# A helical minibinder against an Arm DNA-binding domain

The binder covers a mostly helical surface of an Arm DNA-binding domain-containing protein from Wielerella bovis, where exposed hydrophobic side chains lie among glutamates and small polar groups. All structures and outcomes here are computed, and none has been tested by experiment.

Target: MALNDKQIRLAKAIGKKQKLTDGNGLYLEITPKGTKVFRFDFAIQRKCQTLTIGKYPAVSLSEARIAAENARIQVSLGNNPATAKQETIAARKTTFFNITTQWHNAY

Starting binder: SRARTRRLIARRFRTLIAATRRAIKQANPAHARSLRRRLRTAEREQREFRRDPGAPLQEAGKQVNEITAAYLEVRARMKQ

Co-folded model of the target and the binder:
């Protein structure tokens, strides 16, 4: 069942990690202290990995869905969205929601 | 599969274009100019993508990802 903004706003810390699923690998993780982080689970070459998208509310639900969709495209192409190459830094202050780095960024 | 990946890219173009049009309505003149440039690029790339069903998907996926990232940067600036 997909998330909505009301669920996210009203979710409270319960002293342990929580996972609220949106679907297709996207979920909101709530830490024991109450930090709300969007994450995206994926698999490449049968190895499960997690992309950290960003913290709510700086990253909105709609923005997290966009990031997850872009990551799904990269996975479908055989690329790892967590290791995207950094192109040109144009002094733009994008949040950590910065997925402008390209797939070919080797590590 | 190629078919699945092509559907994902097509959807990304559609949702990006719709989101950009909505954002233009809420933007100040400077942001609206930037968003209109990005919209024109997205619409051109969508047409080229539709025109060639056999086109390499690596390049198409790269292009839609880059246009999306540029859109998100403008949106982040609008929220500051």
């Amino acid at each position: 069942m997909a998330l909505n903004d009301k669920q996210i706003r009203l979710a409270k810390a319960i002293g342990k990690k929580q996972k609220l699923t949106d679907g297709n690998g996207l979920y909101l993780e709530i830490t024991p202290k109450g930090t709300k982080v969007f994450r995206f689970d994926f698999a490449i070459q049968r190895k499960c990995q997690t992309l950290t998208i960003g913290k709510y509310p700086a990253v909105s639900l709609s923005e997290a869905r966009i990031a997850a969709e872009n990551a799904r495209i990269q996975v479908s192409l055989g690329n790892n969205p967590a290791t995207a190459k950094q192109e040109t830094i144009a002094a733009r202050k994008t949040t950590f929601f910065n997925i402008t780095t390209q797939w070919h960024n080797a590590y | 599969s190629r078919a699945r990946t092509r559907r994902l890219i097509a959807r990304r173009f559609r949702t990006l274009i719709a989101a950009t049009r909505r954002a233009i309505k809420q933007a100040n003149p400077a942001h609206a100019r930037s968003l209109r440039r990005r919209l024109r690029t997205a619409e051109r790339e969508q047409r080229e993508f539709r025109r060639d069903p056999g086109a390499p998907l690596q390049e198409a996926g790269k292009q839609v990802n880059e246009i999306t990232a540029a859109y998100l940067e403008v949106r982040a600036r609008m929220k500051q």

The binder meets the target through helices 1 and 3. Each candidate is made from, and compared with, the best design so far, called the template. Substitutions always refer to the binder.

## Leu8Ile + Gln80Lys

Q: Leu8 in helix 1 grazes target Arg72, Ile73 and Ser76, while terminal Gln80 has no lasting contact. Where is this candidate predicted to land relative to the template?

A: Far below it, with no reliable pose. Isoleucine's branch near the backbone may fit the helix poorly, but the two effects cannot be separated.

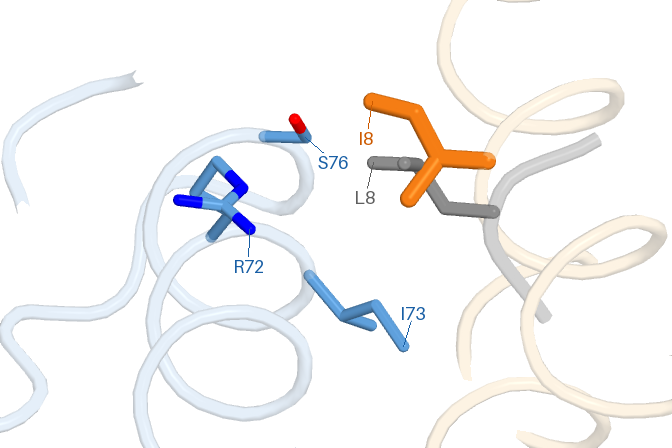
Leu8Ile beside target Arg72, Ile73 and Ser76, with the old side chain gray, the new one orange and target residues blue. Here and below, any dashes link polar atoms that lie close in one sampled model; the text counts only contacts that most of the models share.

## Val64Ser + Glu73Thr

Q: In helix 3, Val64 brushes target Ile73 and Glu73 rests on target Thr94. Is the predicted binder better or worse?

A: Much worse, and it cannot be placed with confidence. Both new residues favor helices only weakly, and serine gives up a hydrophobic surface, so either could contribute.

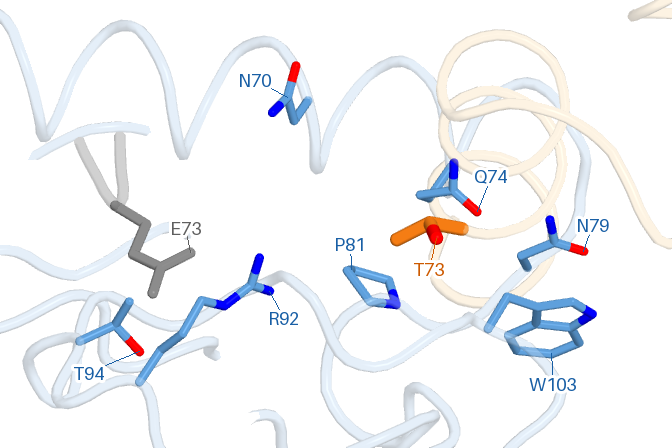
Glu73Thr laid onto the template's pose, with target residues including Arg92 and Thr94.

## Leu72Phe + Glu73Asp

Q: Leu72 in helix 3 lies against target Glu63, Ile66 and Phe97, and Glu73 against target Thr94. Is the binder expected to become less sticky?

A: Yes, less sticky in the prediction. Phe72 trades target Phe97 for Phe96, and the shorter Asp73 holds no contact. The pose shifts, costing binder Thr5 its hydrogen bond to target Ser76 and binder Thr68 its contact with target Asn70.

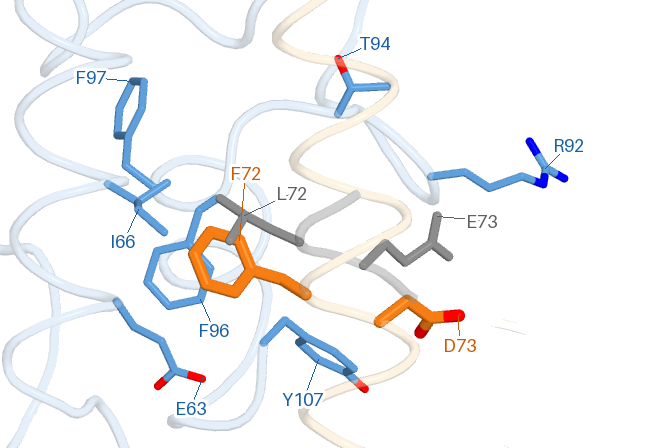
Leu72Phe + Glu73Asp among target residues including Glu63, Ile66, Thr94, Phe96 and Phe97.

## Leu57Trp

Q: Leu57 in helix 3 makes only glancing contact with target Leu77. Where does the model place this candidate?

A: Far below the template, without a dependable pose. Tryptophan may be too bulky here, though so light a contact explains little.

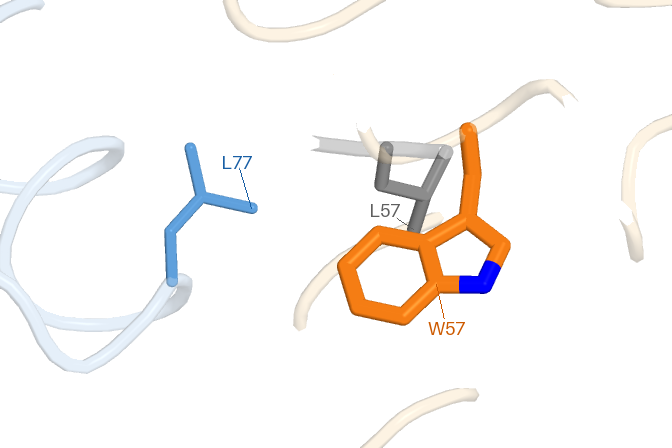
Leu57Trp beside target Leu77.

## Leu72Tyr

Q: Tyrosine replaces the leucine that meets target Glu63, Ile66 and Phe97. Does the prediction give a better or a worse binder?

A: A worse one. Tyr72 hydrogen-bonds to the backbone of target Glu63 and Ala67, but it too swaps Phe97 for Phe96 as the pose moves. Both aromatic trials suggest that a ring fits less well than leucine.

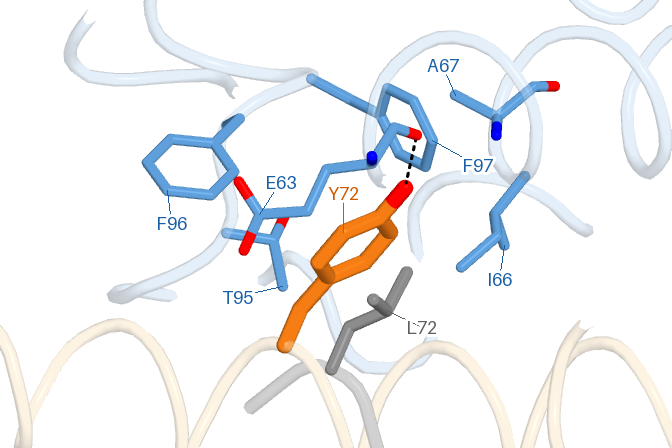
Leu72Tyr with target residues including Glu63, Ile66, Ala67, Phe96 and Phe97.

## Thr5Leu

Q: Thr5 in helix 1 hydrogen-bonds to target Ser76 and nestles against Ser76 and Leu77. Does predicted stickiness fall?

A: Yes, sharply, and no convincing pose remains. Leucine is larger and has no hydroxyl, so it probably forfeits a small polar anchor.

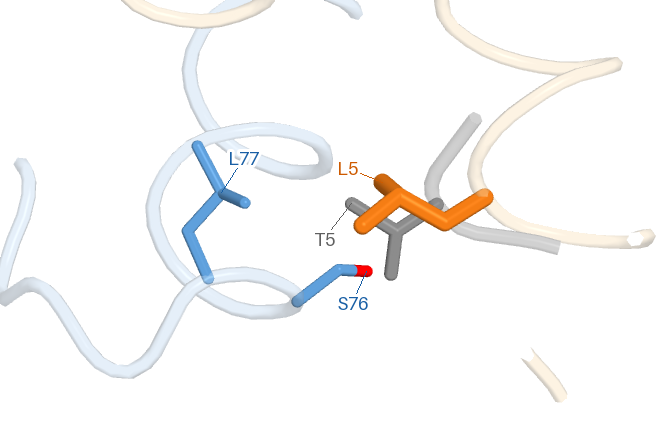
Thr5Leu beside target Ser76 and Leu77.

## Thr5Ile + Leu57Asn

Q: Thr5 bonds to target Ser76, and both old residues border target Leu77. Where is this pair predicted to land?

A: Far below the template, with the pose unresolved. Isoleucine keeps threonine's branching but lacks its hydroxyl, consistent with that group mattering. Asn57 could also be responsible.

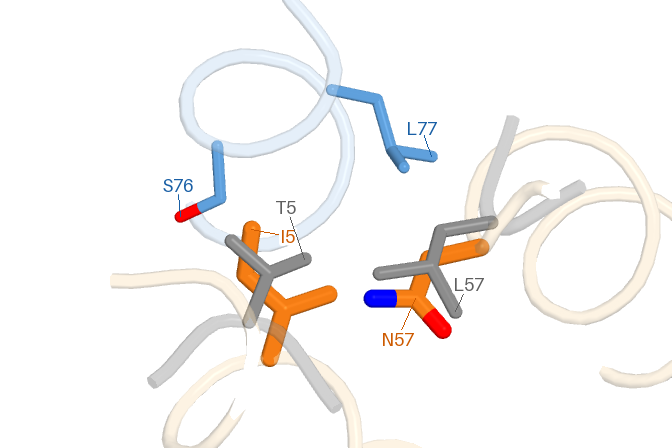
Thr5Ile + Leu57Asn near target Ser76 and Leu77.

## Thr15Arg + Ala69Leu

Q: Thr15 in helix 1 just reaches target Glu69, while Ala69 in helix 3 has no regular partner. Is the modelled binder better or worse?

A: Much better, and it becomes the template. Arg15 forms a salt bridge with target Glu69, and Leu69 packs against target Phe97. The backbones of binder Gly61 and Asn65 gain hydrogen bonds to target Gln74 and Asn70, respectively, while binder Arg12 leaves target Ile66. Longer side chains plausibly close both gaps, though neither substitution can be credited alone.

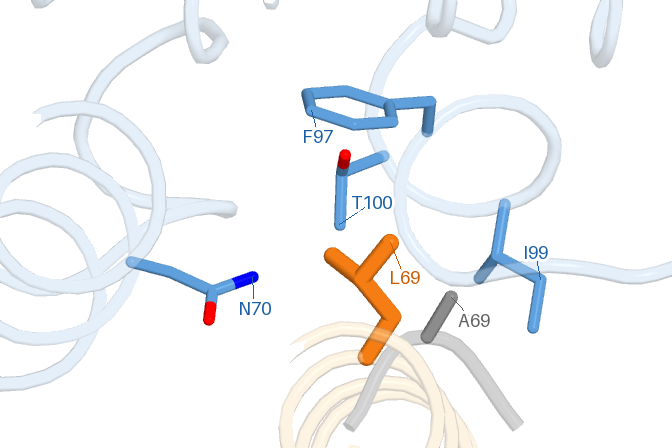
Ala69Leu with target Asn70, Phe97, Ile99 and Thr100.

## Arg14Pro + Arg22Glu

Q: Neither of these helix 1 arginines keeps contact with the target. Is the binder predicted to be less sticky?

A: Yes. The replacements make no lasting contact either. Binder Arg75 gains a salt bridge to target Glu63, but binder Asn65 loses its backbone bond to target Asn70, and binder Glu73 leaves target Thr95 and Ile99. Proline, which disrupts helices, is the likelier cause.

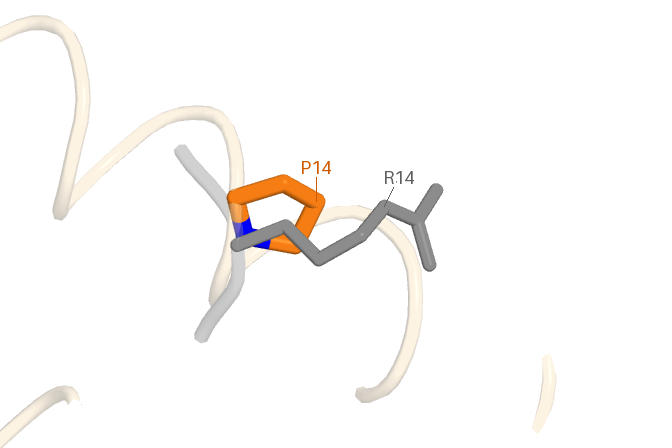
Arg14Pro, with no target residue close enough to draw.

## Glu66Lys

Q: Glu66 in helix 3 has no stable target contact. Where does its charge reversal land in the prediction?

A: On par with the template, which stays. Lys66 also finds no partner, probably explaining the tolerance, although binder Leu72 and Glu73 lose some packing.

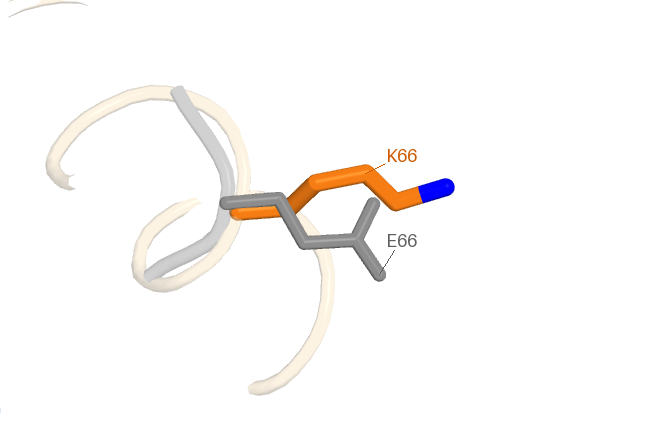
Glu66Lys, with no target residue within drawing range.

## Arg15Tyr + Leu69Val

Q: Arg15 pairs with target Glu69, and Leu69 leans on target Phe97. Should we expect a better or a worse binder?

A: A far worse one is predicted, with no trustworthy pose. Tyrosine cannot form the salt bridge and valine has less reach, but their shares are unknown.

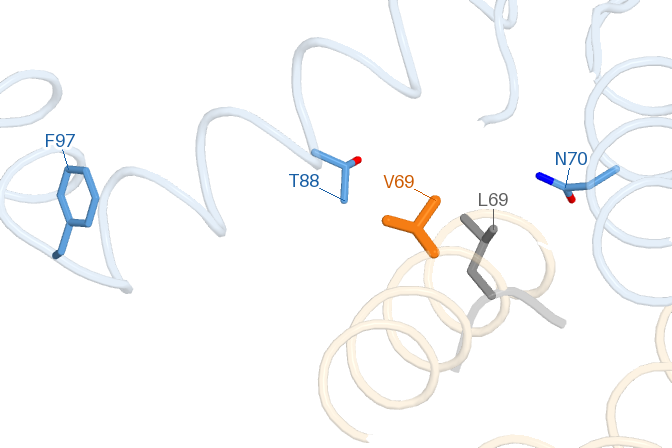
Leu69Val with target Asn70, Thr88 and Phe97.

## Arg22Glu

Q: Arg22, which has no steady target partner, now changes alone. Does computed stickiness drop?

A: No, it stays about equal, and the template is kept. Glu22 remains unengaged, while binder Leu69, Leu72 and Glu73 shed some packing. This points to Pro14 as the trouble in the earlier pair.

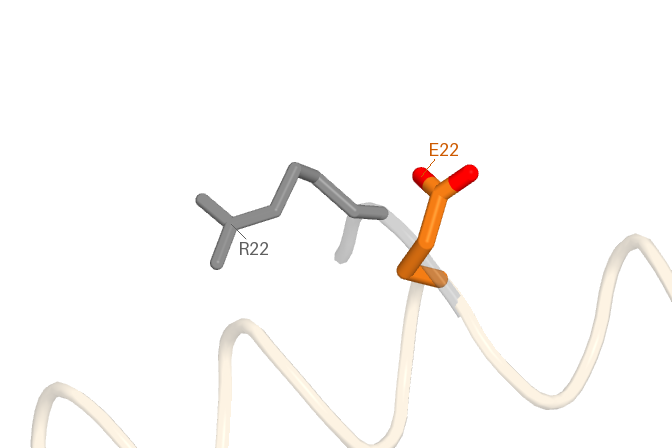
Arg22Glu, with no target residue near enough to show.

## Arg12Phe

Q: Arg12 in helix 1 lies against target Glu69 and Ile73 and forms a salt bridge with Glu69. Where is this candidate predicted to land?

A: Above the template, which it replaces. Phe12 packs on target Ile73 and the pose shifts. Binder Leu16 reaches target Ile66, binder Val64 meets target Asn70, and binder Asn65 bonds to the backbone of target Ala84. Binder Gln58 and Asn65 give up some earlier contacts. A nonpolar ring probably suits the isoleucine, while binder Arg15 still serves the glutamate.

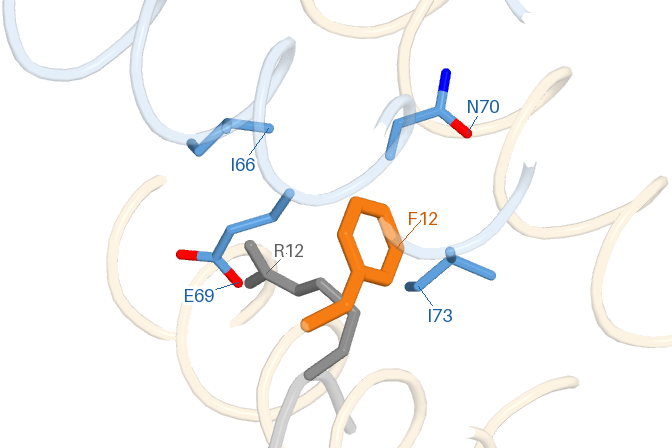
Arg12Phe with target Ile66, Glu69, Asn70 and Ile73.

## Ala70Gly + Arg75Met

Q: In helix 3, Ala70 skims target Arg92, and Arg75 both packs and forms a salt bridge with target Glu63. Is the predicted binder better or worse?

A: Neither; it is comparable, and the template stands. Gly70 still skims Arg92, Met75 keeps the packing, and binder Glu66 gains a backbone hydrogen bond to target Arg92. The lost salt bridge may be dispensable or compensated.

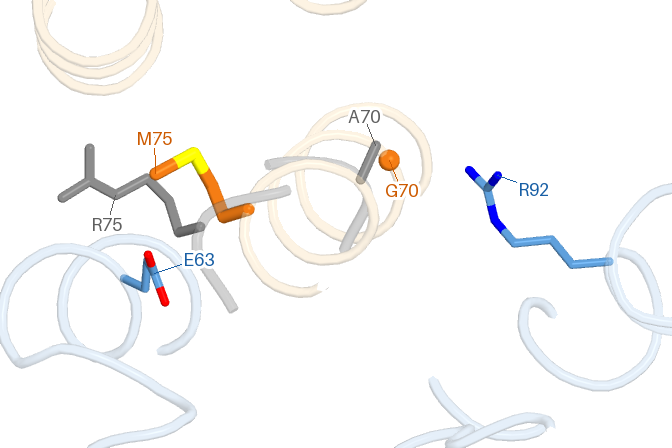
Arg75Met + Ala70Gly with target Glu63 and Arg92.

## Arg77Glu

Q: Arg77, late in helix 3, holds no target contact. Does the model make the binder less sticky?

A: No, about equally sticky, so the template is unchanged. Glu77 is likewise unpaired, suggesting that charge matters little here.

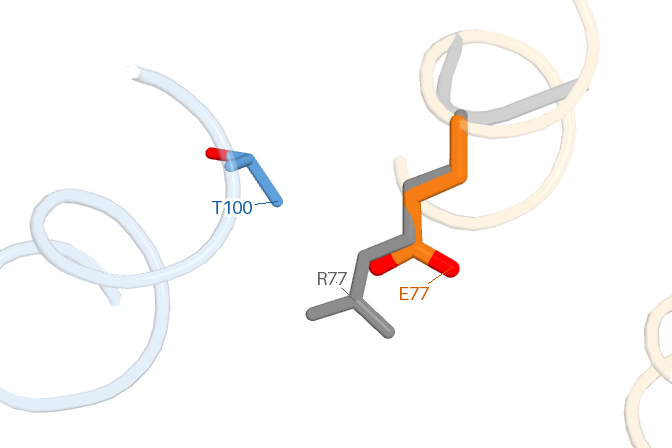
Arg77Glu near target Thr100, with the old binder laid onto the new pose.

## Phe12Tyr

Q: Phe12 rests on target Ile73, and tyrosine adds a hydroxyl to its ring. Where is this candidate expected to land?

A: Far below the template. Tyr12 lies against target Ile66 and Asn70 instead, and the pose shifts. Hydrogen bonds vanish from binder Thr5 to target Ser76 and from binder Asn65 to target Ala84 and Thr88. The hydroxyl probably cannot be accommodated where phenylalanine sits.

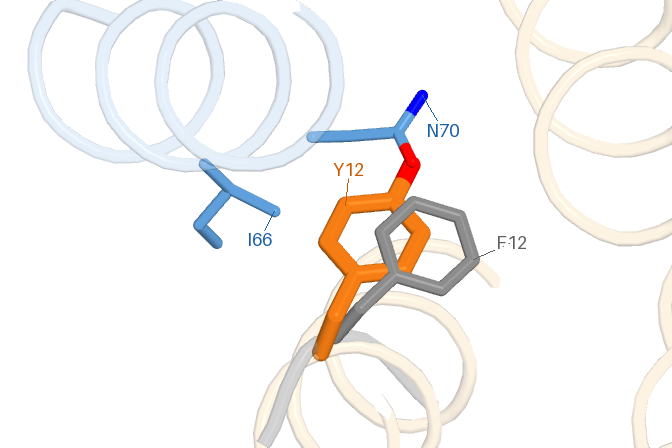
Phe12Tyr with target Ile66 and Asn70, the old binder laid onto the new pose.

## The final design

The best design carries Arg12Phe + Thr15Arg + Ala69Leu. It is predicted to be far better than the start, with a confidently modelled interface.

Final binder: SRARTRRLIARFFRRLIAATRRAIKQANPAHARSLRRRLRTAEREQREFRRDPGAPLQEAGKQVNEITLAYLEVRARMKQ

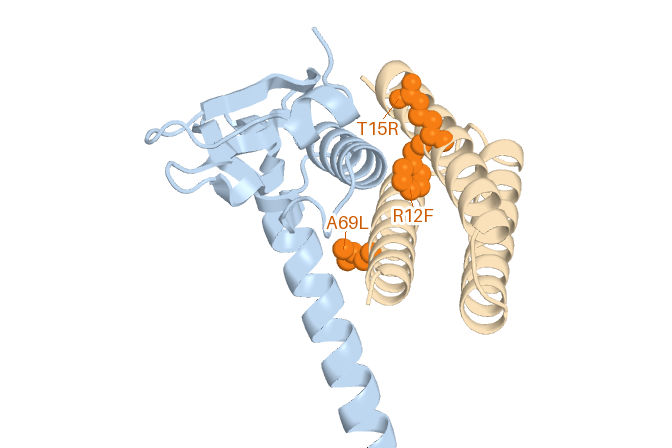
The final complex, target pale blue and binder pale orange, with side chains that differ from the start as orange spheres.

## What this target wants

On binder helix 1, the predictions favor hydrophobic cover for target Ile73 from Leu8, Ile9 and Phe12, and for target Ile66 from Leu16. Around this patch they favor a small hydroxyl side chain at position 5 for target Ser76 and a long positive one at position 15 for target Glu69.

On binder helix 3, they favor leucine at 72 and at 69, the latter now against target Lys85 and Thr88. The evidence for positions 15 and 69 comes only from paired substitutions. Polar contacts, not individually tested, complete the interface: binder Gln58 with target Leu77 and Asn79, binder Asn65 with target Asn70, Ala84 and Thr88, binder Glu73 with target Arg92, and binder Lys79 with target Glu63.

The predictions disfavor larger hydrophobic residues at binder position 5, tyrosine at 12, tryptophan at 57, aromatic rings at 72 and probably proline within helix 1. Charge reversals at 22, 66 and 77 make little predicted difference.